# Redesigning an antibody Fv against a Bacillota DUF4367 domain-containing protein

Target: MGTYVEKPSLKVDWEQYADHATNDSMVKRGINQEMVDSYVANGKALSQGNGKYAFVSRDGVAVVTSNGKLVTTWSSANFDANMLEIVDKLFGKGK

Starting Fv, numbered sequentially along each chain: VH: EVQLVESGGGLVKPGGSLRLSCAASGYTEIFYAPHWVRQAPGKGLEWIGYIAHLDGTKHYNEKFKTRFTISVDKAKNSAYLQMNSLRAEDTAVYYCTRGKLPGPIFLYWGQGTLVTVSS VL: DIQMTQSPSSLSASVGDRVTITCRASEDIIGFLAWYQQKPGKVPKLLIYDTINAETGVPSRFSGTGSGTDYTLTISSLQPEDVATYFCQQGDGNLWTFGQGTKLEIK

In silico complex, binder last:
């Protein structure tokens, strides 16, 4: 899953890393760029090594490289039971 | 550096029971609950199920849920697969595996433990 | 349950060939698809996750594509060490399933 770290100052670079395949998956999952930016801004960071960070929020997750490339994203509508447990550990119950 | 070690496999007669263990080490951070997967000799991979650590909710492939039970011991960082009413077709290597964020992907696999069901 | 059907079940190809393996889901899995490689006598190894993302250390000749119900793993130039069985796996929701596997051999 990843190691909890102090949140890096990192944002998705939508201009440099626009990608049709990533956008198609986002749209099918009901996620737009504003939502991804919110996940990064409001999420807690888990380092996955090799310059990858998972930004986990109650509303969704975005995995971003240190260069600002979005690797993947999904919303809380697609969280499984393990993901709900992770969110609960990071943010506490009922928040 | 995450390591998963399965144990408890062996030879068992039809109708018997066996308890498999999966010990995890080398991890100190938030972690997906382990899944059980099996592979009969010369056959494909078959997902069995997993248990959520937080509330103990169990998720099974329907094929197995009446005979197999998954449990966890958080203190020992271990998962277990209790198999009952074993049949010859349950002969397989049994793996435990854990996902990596994001999503339901199996990055870490144990070496597997062989279960042979034969008279 | 979501059923995963791989095509072909087996194939033989020559070194340097472009190899394509397909996986069809019984319903839309919105890109939650992974590919695994299992070399003879070894445990499965993750190749591709979330349809297109190569795991660390996976050679660049491996790529994934697809959407909806239809997904493809491509090996752009087959190498001798790619002899293996390849599995797709869907992970939408709490019930996960593997395809039946594709056995790849060198002619």
């Amino acid at each position: 899953m990843g190691t909890y770290v102090e949140k890096p100052s990192l944002k998705v670079d939508w201009e440099q890393y626009a990608d049709h395949a990533t956008n198609d998956s986002m749209v099918k999952r009901g996620i737009n760029q504003e939502m991804v930016d919110s996940y990064v801004a409001n999420g807690k960071a888990l380092s996955q090594g090799n310059g990858k960070y998972a930004f986990v929020s109650r509303d969704g997750v975005a995995v971003v490289t240190s260069n600002g490339k979005l690797v993947t994203t999904w919303s809380s509508a697609n969280f499984d039971a393990n993901m709900l447990e992770i969110v609960d550990k990071l943010f506490g119950k009922g928040k | 550096e995450v390591q998963l070690v399965e144990s408890g496999g062996g030879l068992v007669k039809p109708g018997g029971s066996l308890r498999l263990s999966c010990a995890a080490s080398g991890y100190t951070e938030i972690f997906y609950a382990p899944h059980w997967v099996r592979q009969a000799p010369g056959k494909g991979l078959e997902w069995i199920g997993y248990i959520a650590h937080l509330d103990g909710t169990k998720h099974y492939n329907e094929k197995f849920k009446t005979r197999f039970t998954i449990s966890v011991d958080k203190a020992k960082n271990s998962a277990y697969l209790q198999m009952n009413s074993l049949r010859a077709e349950d002969t397989a290597v049994y793996y435990c595996t854990r996902g990596k964020l994001p999503g339901p992907i199996f990055l870490y696999w144990g070496q597997g433990t062989l279960v042979t069901v034969s008279s | 349950d979501i059923q995963m059907t791989q095509s072909p079940s087996s194939l033989s190809a020559s070194v340097g060939d472009r190899v394509t393996i397909t996986c069809r889901a019984s319903e839309d899995i919105i890109g939650f698809l992974a590919w695994y490689q299992q070399k003879p006598g070894k445990v499965p190894k993750l190749l591709i996750y979330d349809t297109i993302n190569a795991e660390t250390g996976v050679p660049s000749r491996f790529s994934g594509t697809g959407s909806g119900t239809d997904y493809t793993l491509t090996i752009s130039s087959l190498q001798p060490e790619d002899v293996a069985t390849y599995f797709c796996q869907q992970g939408d929701g709490n019930l996960w399933t593997f395809g039946q596997g594709t056995k790849l051999e060198i002619k």

All structures and outcomes here were computed with a structural model and remain unverified by experiment.

## Step 1: VH F31Y + VH D55K

Binding-wise, the VH F31Y + VH D55K variant was predicted to be greatly improved. Neither original residue had a steady contact. VH Tyr31 packed against target Ile86 and Lys89, and its backbone hydrogen-bonded to Asn82. VH Lys55 engaged target Glu85 and formed a salt bridge with Asp88, despite lying near Lys93. A positive charge plausibly suited this acidic patch, though both replacements may have contributed. This variant became the parent.

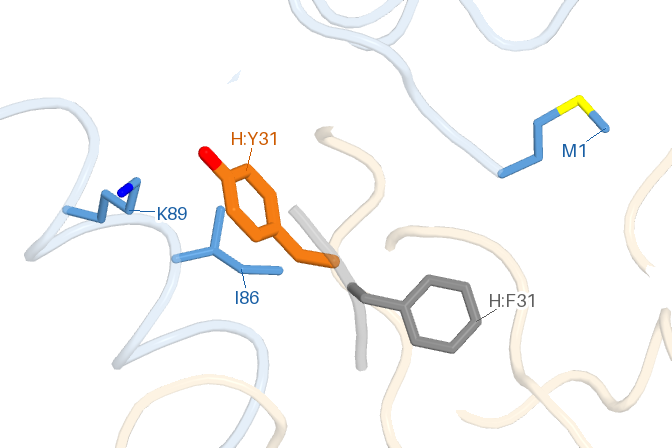
VH F31Y beside target Met1, Ile86 and Lys89, with the old side chain gray, the new one orange and the target blue. Throughout, dashed lines are the polar contacts of just the one model drawn; the text goes by what most predictions agree on, which may be fewer bonds.

## Step 2: VL F32E + VL W96F

With VL F32E + VL W96F in place, predicted binding was weaker than for the parent. In CDR-L1, VL Phe32 had rested against target Arg29, Trp74 and Asn78, whereas glutamate kept only Trp74. VL Trp96 had merely grazed target Asp80, and phenylalanine made no steady contact. Losing the ring at VL 32 was the likelier cost. Both replacements were dropped.

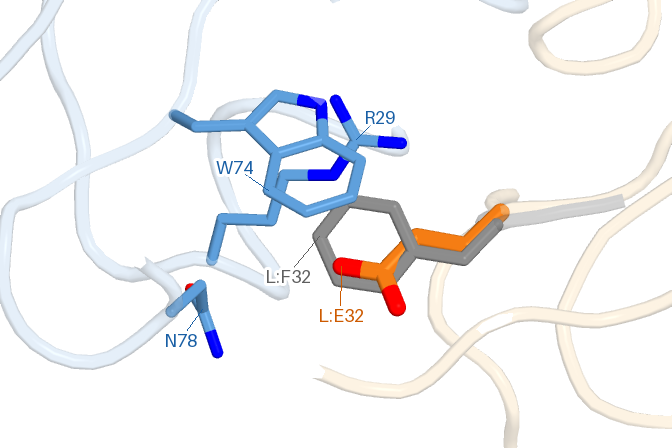
VL F32E with target Arg29, Trp74 and Asn78.

## Step 3: VH L54I + VL G31N

Following VH L54I + VL G31N, the modelled complex showed improved binding. VH Ile54 preserved leucine's contacts with target Glu85, Ile86 and Lys89. VL Asn31 retained glycine's backbone hydrogen bond to target Arg29 and added hydrogen bonds to Asp24 and Ser25. Its amide, reaching a polar helix surface, probably explained the gain. Both replacements were carried forward.

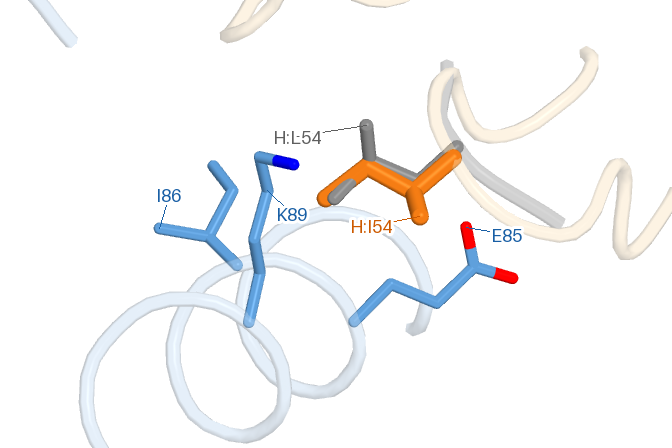
VH L54I with target Glu85, Ile86 and Lys89.

## Step 4: VH P102A + VH G103T

The VH P102A + VH G103T variant was predicted to bind about equally well. In CDR-H3, VH Pro102 had packed against target Val61, Trp74 and Met83, while alanine reached only Met83. VH Thr103, like glycine, just brushed target Trp74. The contacts did not explain why the lost packing was tolerated. The parent was retained.

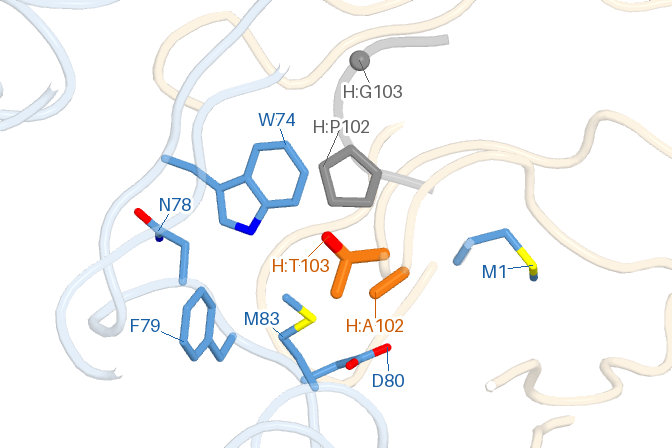
VH P102A + VH G103T near target Trp74, Asp80 and Met83, with the old binder laid onto the new pose.

## Step 5: VH I54V + VH F106L

Edited by VH I54V + VH F106L, the binder was expected to bind just as strongly. VH Val54 kept the same contacts with target Glu85, Ile86 and Lys89, suggesting that a smaller aliphatic group sufficed. Neither residue at VH 106 touched the target steadily. The parent stayed.

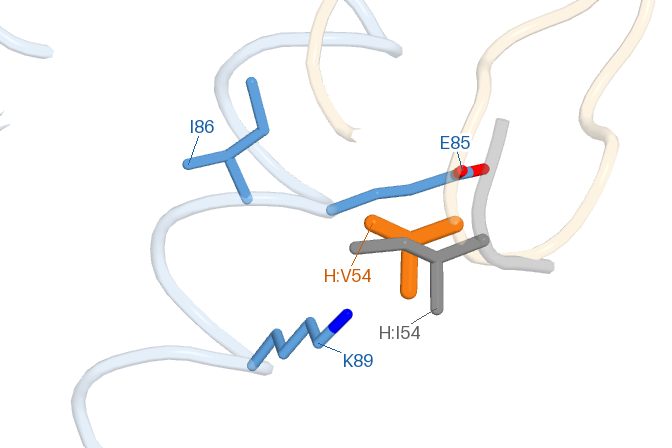
VH I54V with target Glu85, Ile86 and Lys89.

## Step 6: VH Y31F + VL F32T

For VH Y31F + VL F32T, computed binding was essentially unchanged. VH Phe31 kept tyrosine's packing on target Ile86, traded Leu46 for Lys89 and made a backbone hydrogen bond to Asn82. VL Thr32 held target Trp74 but lost Arg29 and Asn78. Gains elsewhere, including VH Lys100 against target Gln48, may have offset that loss. Neither replacement was kept.

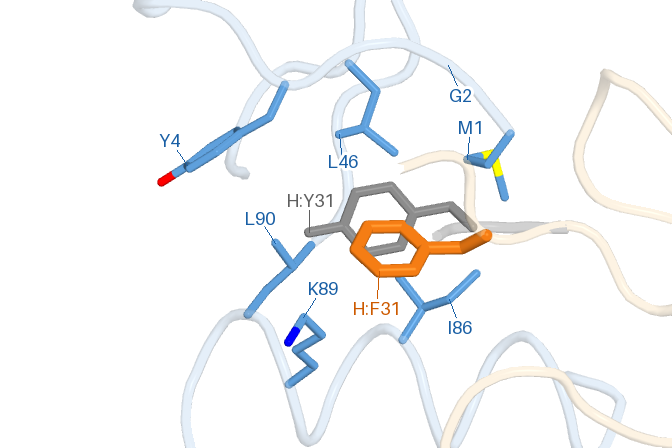
VH Y31F near target Leu46, Ile86 and Lys89.

## Step 7: VH Y32K + VH H59N

With VH Y32K + VH H59N in place, modelled binding was about the same as the parent's. VH Tyr32 had lacked steady contacts, and lysine only skimmed target Asn82. At VH 59, histidine and asparagine both lay at the edge of target Ala81. Little seemed to depend on either side chain, and the parent remained.

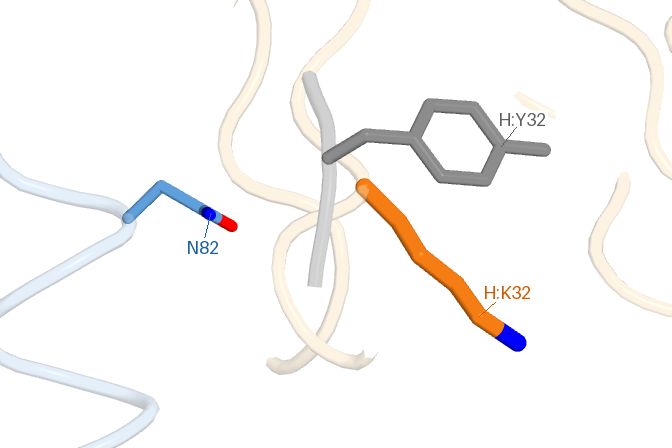
VH Y32K beside target Asn82.

## Step 8: VL D28F + VL F32V

Following VL D28F + VL F32V, the complex showed impaired binding in the model. VL Phe28 gained packing on target Lys28 where aspartate had no steady contact, but VL Ile30 lost its own packing there. VL Val32 touched only target Trp74, apparently too small to reach Arg29 and Asn78 as phenylalanine had. The pair was discarded.

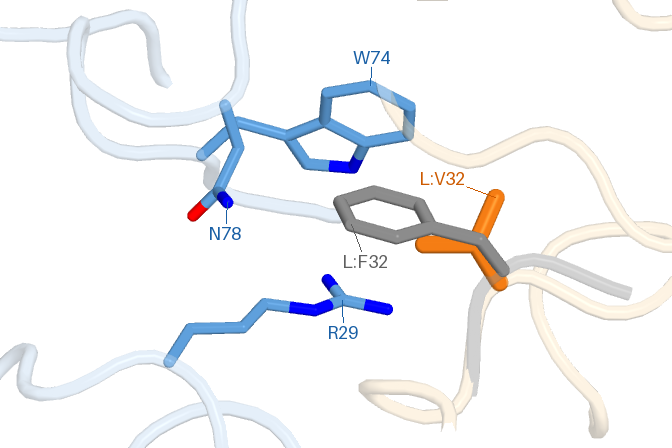
VL F32V with target Arg29, Trp74 and Asn78.

## Step 9: VH Y31F + VH G103P

The VH Y31F + VH G103P variant bound about equally well, according to the prediction. VH Phe31 added target Met1, Lys89 and Leu90 to tyrosine's Leu46 and Ile86, along with a backbone hydrogen bond to Asn82. VH Pro103 packed against target Trp74, which glycine had scarcely reached. The extra contacts brought no evident benefit, and the tyrosine hydroxyl again looked dispensable. The parent was kept.

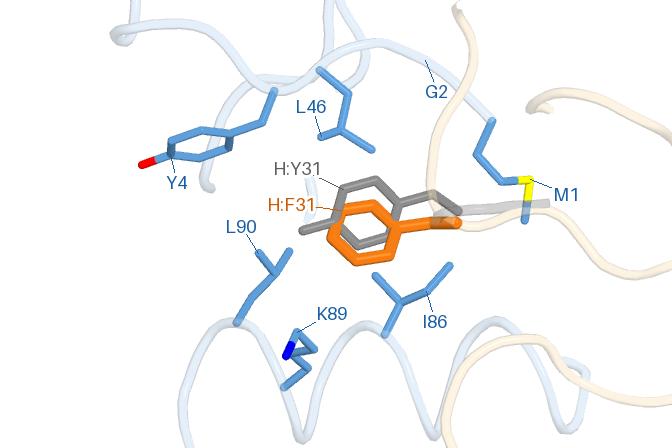
VH Y31F among target Met1, Leu46, Ile86, Lys89 and Leu90.

## Step 10: VH P102G + VL D28V

Given VH P102G + VL D28V, the binder was expected to bind less strongly. VH Gly102 gave up proline's packing on target Val61, Trp74 and Met83, only grazing Thr72 and Trp74. Neither residue at VL 28 made a steady contact. Glycine probably left the hydrophobic patch uncovered and may have loosened the loop. Both replacements were dropped.

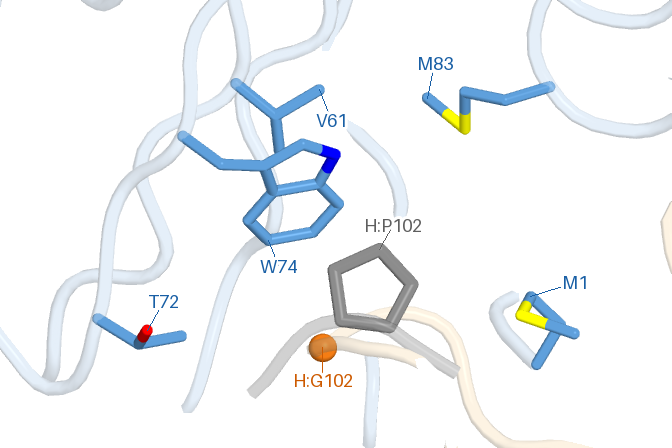
VH P102G near target Val61, Thr72, Trp74 and Met83.

## Step 11: VH L101Y + VH P104I

In terms of predicted binding, the VH L101Y + VH P104I variant was unchanged. VH Tyr101 exchanged leucine's contact with target Met1 for Gln48, Val63 and Trp74. VH Ile104 also reached target Trp74, where proline had no steady contact. Losses elsewhere, including the hydrogen bond from VL Thr56 to target Asn50, may have cancelled these gains. The parent stayed.

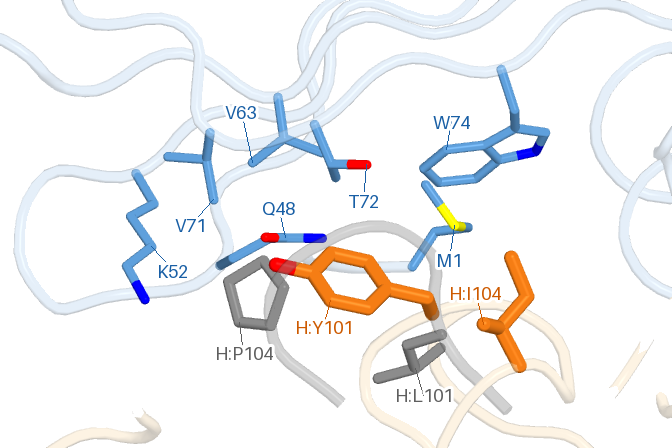
VH L101Y + VH P104I with target Met1, Gln48, Val63 and Trp74.

## Step 12: VH L107I + VL I30K

With VH L107I + VL I30K in place, computed binding was stronger than for the parent. VH 107 made no steady contact before or after. VL Lys30 kept isoleucine's packing on target Lys28 and backbone hydrogen bond to Arg29, but stopped packing on Arg29. VL Asp92 newly met target Trp74. These contacts did not readily explain the gain, especially with lysine placed beside two basic residues. This variant became the parent.

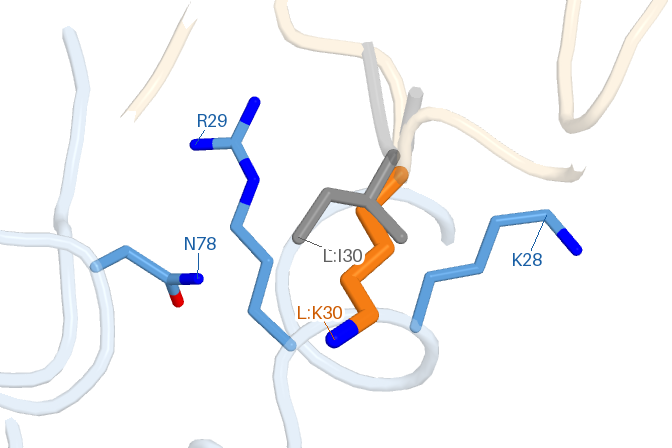
VL I30K with target Lys28, Arg29 and Asn78.

## Step 13: VH K55D + VH G56K

Following VH K55D + VH G56K, the modelled complex showed severely impaired binding. VH Asp55 lost lysine's salt bridge to target Asp88 and its contacts with Glu85, only brushing Ala81. VH Lys56 found no steady partner, whereas glycine had grazed target Glu85. Together with step 1, this suggested that the acidic patch favored a positive charge specifically at VH 55, although removing glycine could also have strained CDR-H2. The pair was rejected.

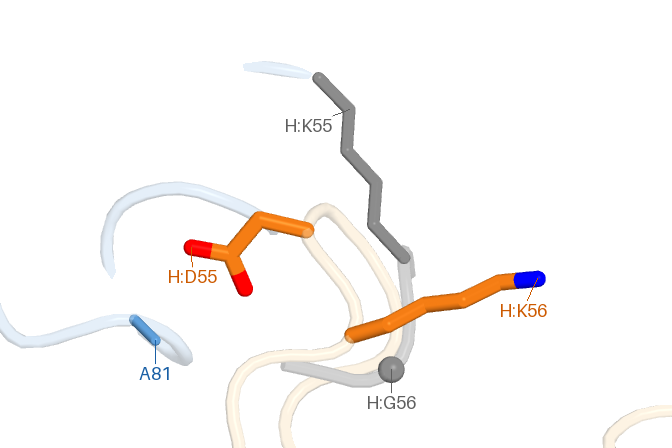
VH K55D + VH G56K near target Ala81, with the old binder laid onto the new pose.

## Step 14: VH P102A + VL N31G

The VH P102A + VL N31G variant was predicted to bind worse. VH Ala102 lost proline's packing on target Val61, Thr72, Trp74 and Met83. VL Gly31 kept the backbone hydrogen bond to target Arg29 but lost those to Asp24 and Ser25. Since VH Ala102 had been tolerated in step 4, the missing amide was a plausible cause, though alanine shed more packing this time. Neither replacement was kept.

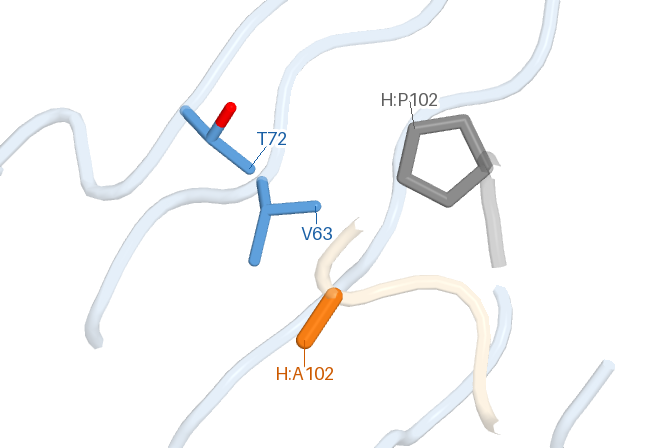
VH P102A near target Val63 and Thr72, with the old binder laid onto the new pose.

## Step 15: VH A52G + VL N53E

Edited by VH A52G + VL N53E, the binder was expected to bind about as strongly as before. VH Gly52 lost alanine's packing on target Ala81, Asn82 and Glu85. VL Glu53 exchanged asparagine's hydrogen bond to the target Val71 backbone for packing there and a salt bridge with Lys69. Gains and losses may have balanced, and the parent remained.

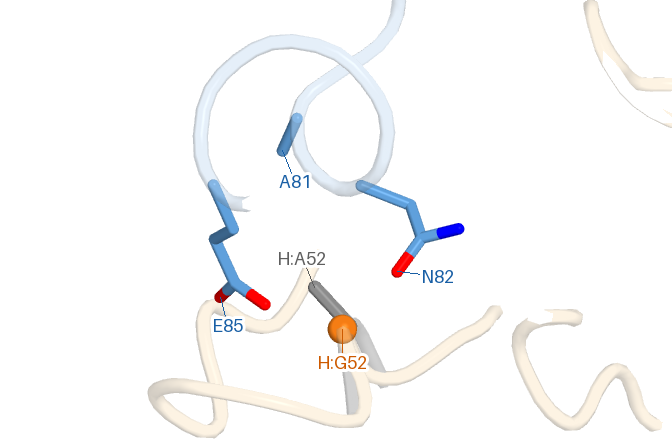
VH A52G with target Ala81, Asn82 and Glu85.

## The resulting design

The best design came from step 12 and was predicted to bind far better than the starting Fv. It carried VH F31Y + L54I + D55K + L107I and VL I30K + G31N.

Final sequence: VH: EVQLVESGGGLVKPGGSLRLSCAASGYTEIYYAPHWVRQAPGKGLEWIGYIAHIKGTKHYNEKFKTRFTISVDKAKNSAYLQMNSLRAEDTAVYYCTRGKLPGPIFIYWGQGTLVTVSS VL: DIQMTQSPSSLSASVGDRVTITCRASEDIKNFLAWYQQKPGKVPKLLIYDTINAETGVPSRFSGTGSGTDYTLTISSLQPEDVATYFCQQGDGNLWTFGQGTKLEIK

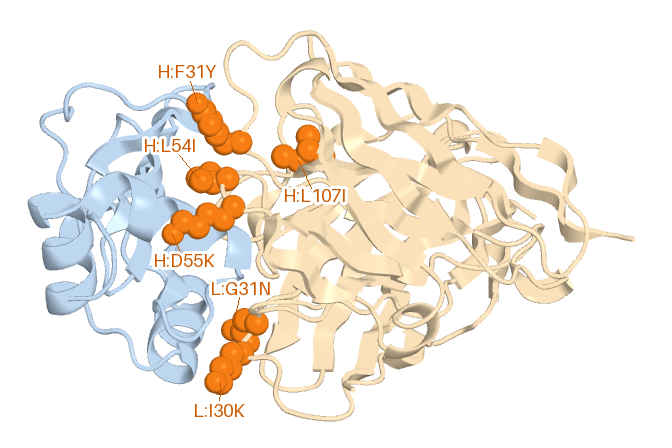
The final complex, with the target pale blue, the binder pale orange and side chains differing from the start as orange spheres.

## What this target wants from a binder

Because replacements came in pairs, individual preferences remained inferences. Along the target helix spanning Ala81 to Lys89, the predictions favored lysine at VH 55 facing Glu85 and Asp88, an aliphatic residue at VH 54, and either aromatic residue tried at VH 31. On the hydrophobic patch of target Val61, Trp74 and Met83, they favored proline at VH 102, with mixed results for alanine.

In VL, they favored Asn31 for hydrogen bonding to target Asp24 and Ser25, and Phe32 for spanning Arg29, Trp74 and Asn78, although threonine was tolerated once. VL Lys30 and VH Ile107 helped as a pair, for unclear reasons.

The predictions argued against aspartate at VH 55 combined with lysine at VH 56, glycine at VH 102 or VL 31, and glutamate or valine at VL 32. Extra hydrophobic contacts from CDR-H3 brought no predicted gain.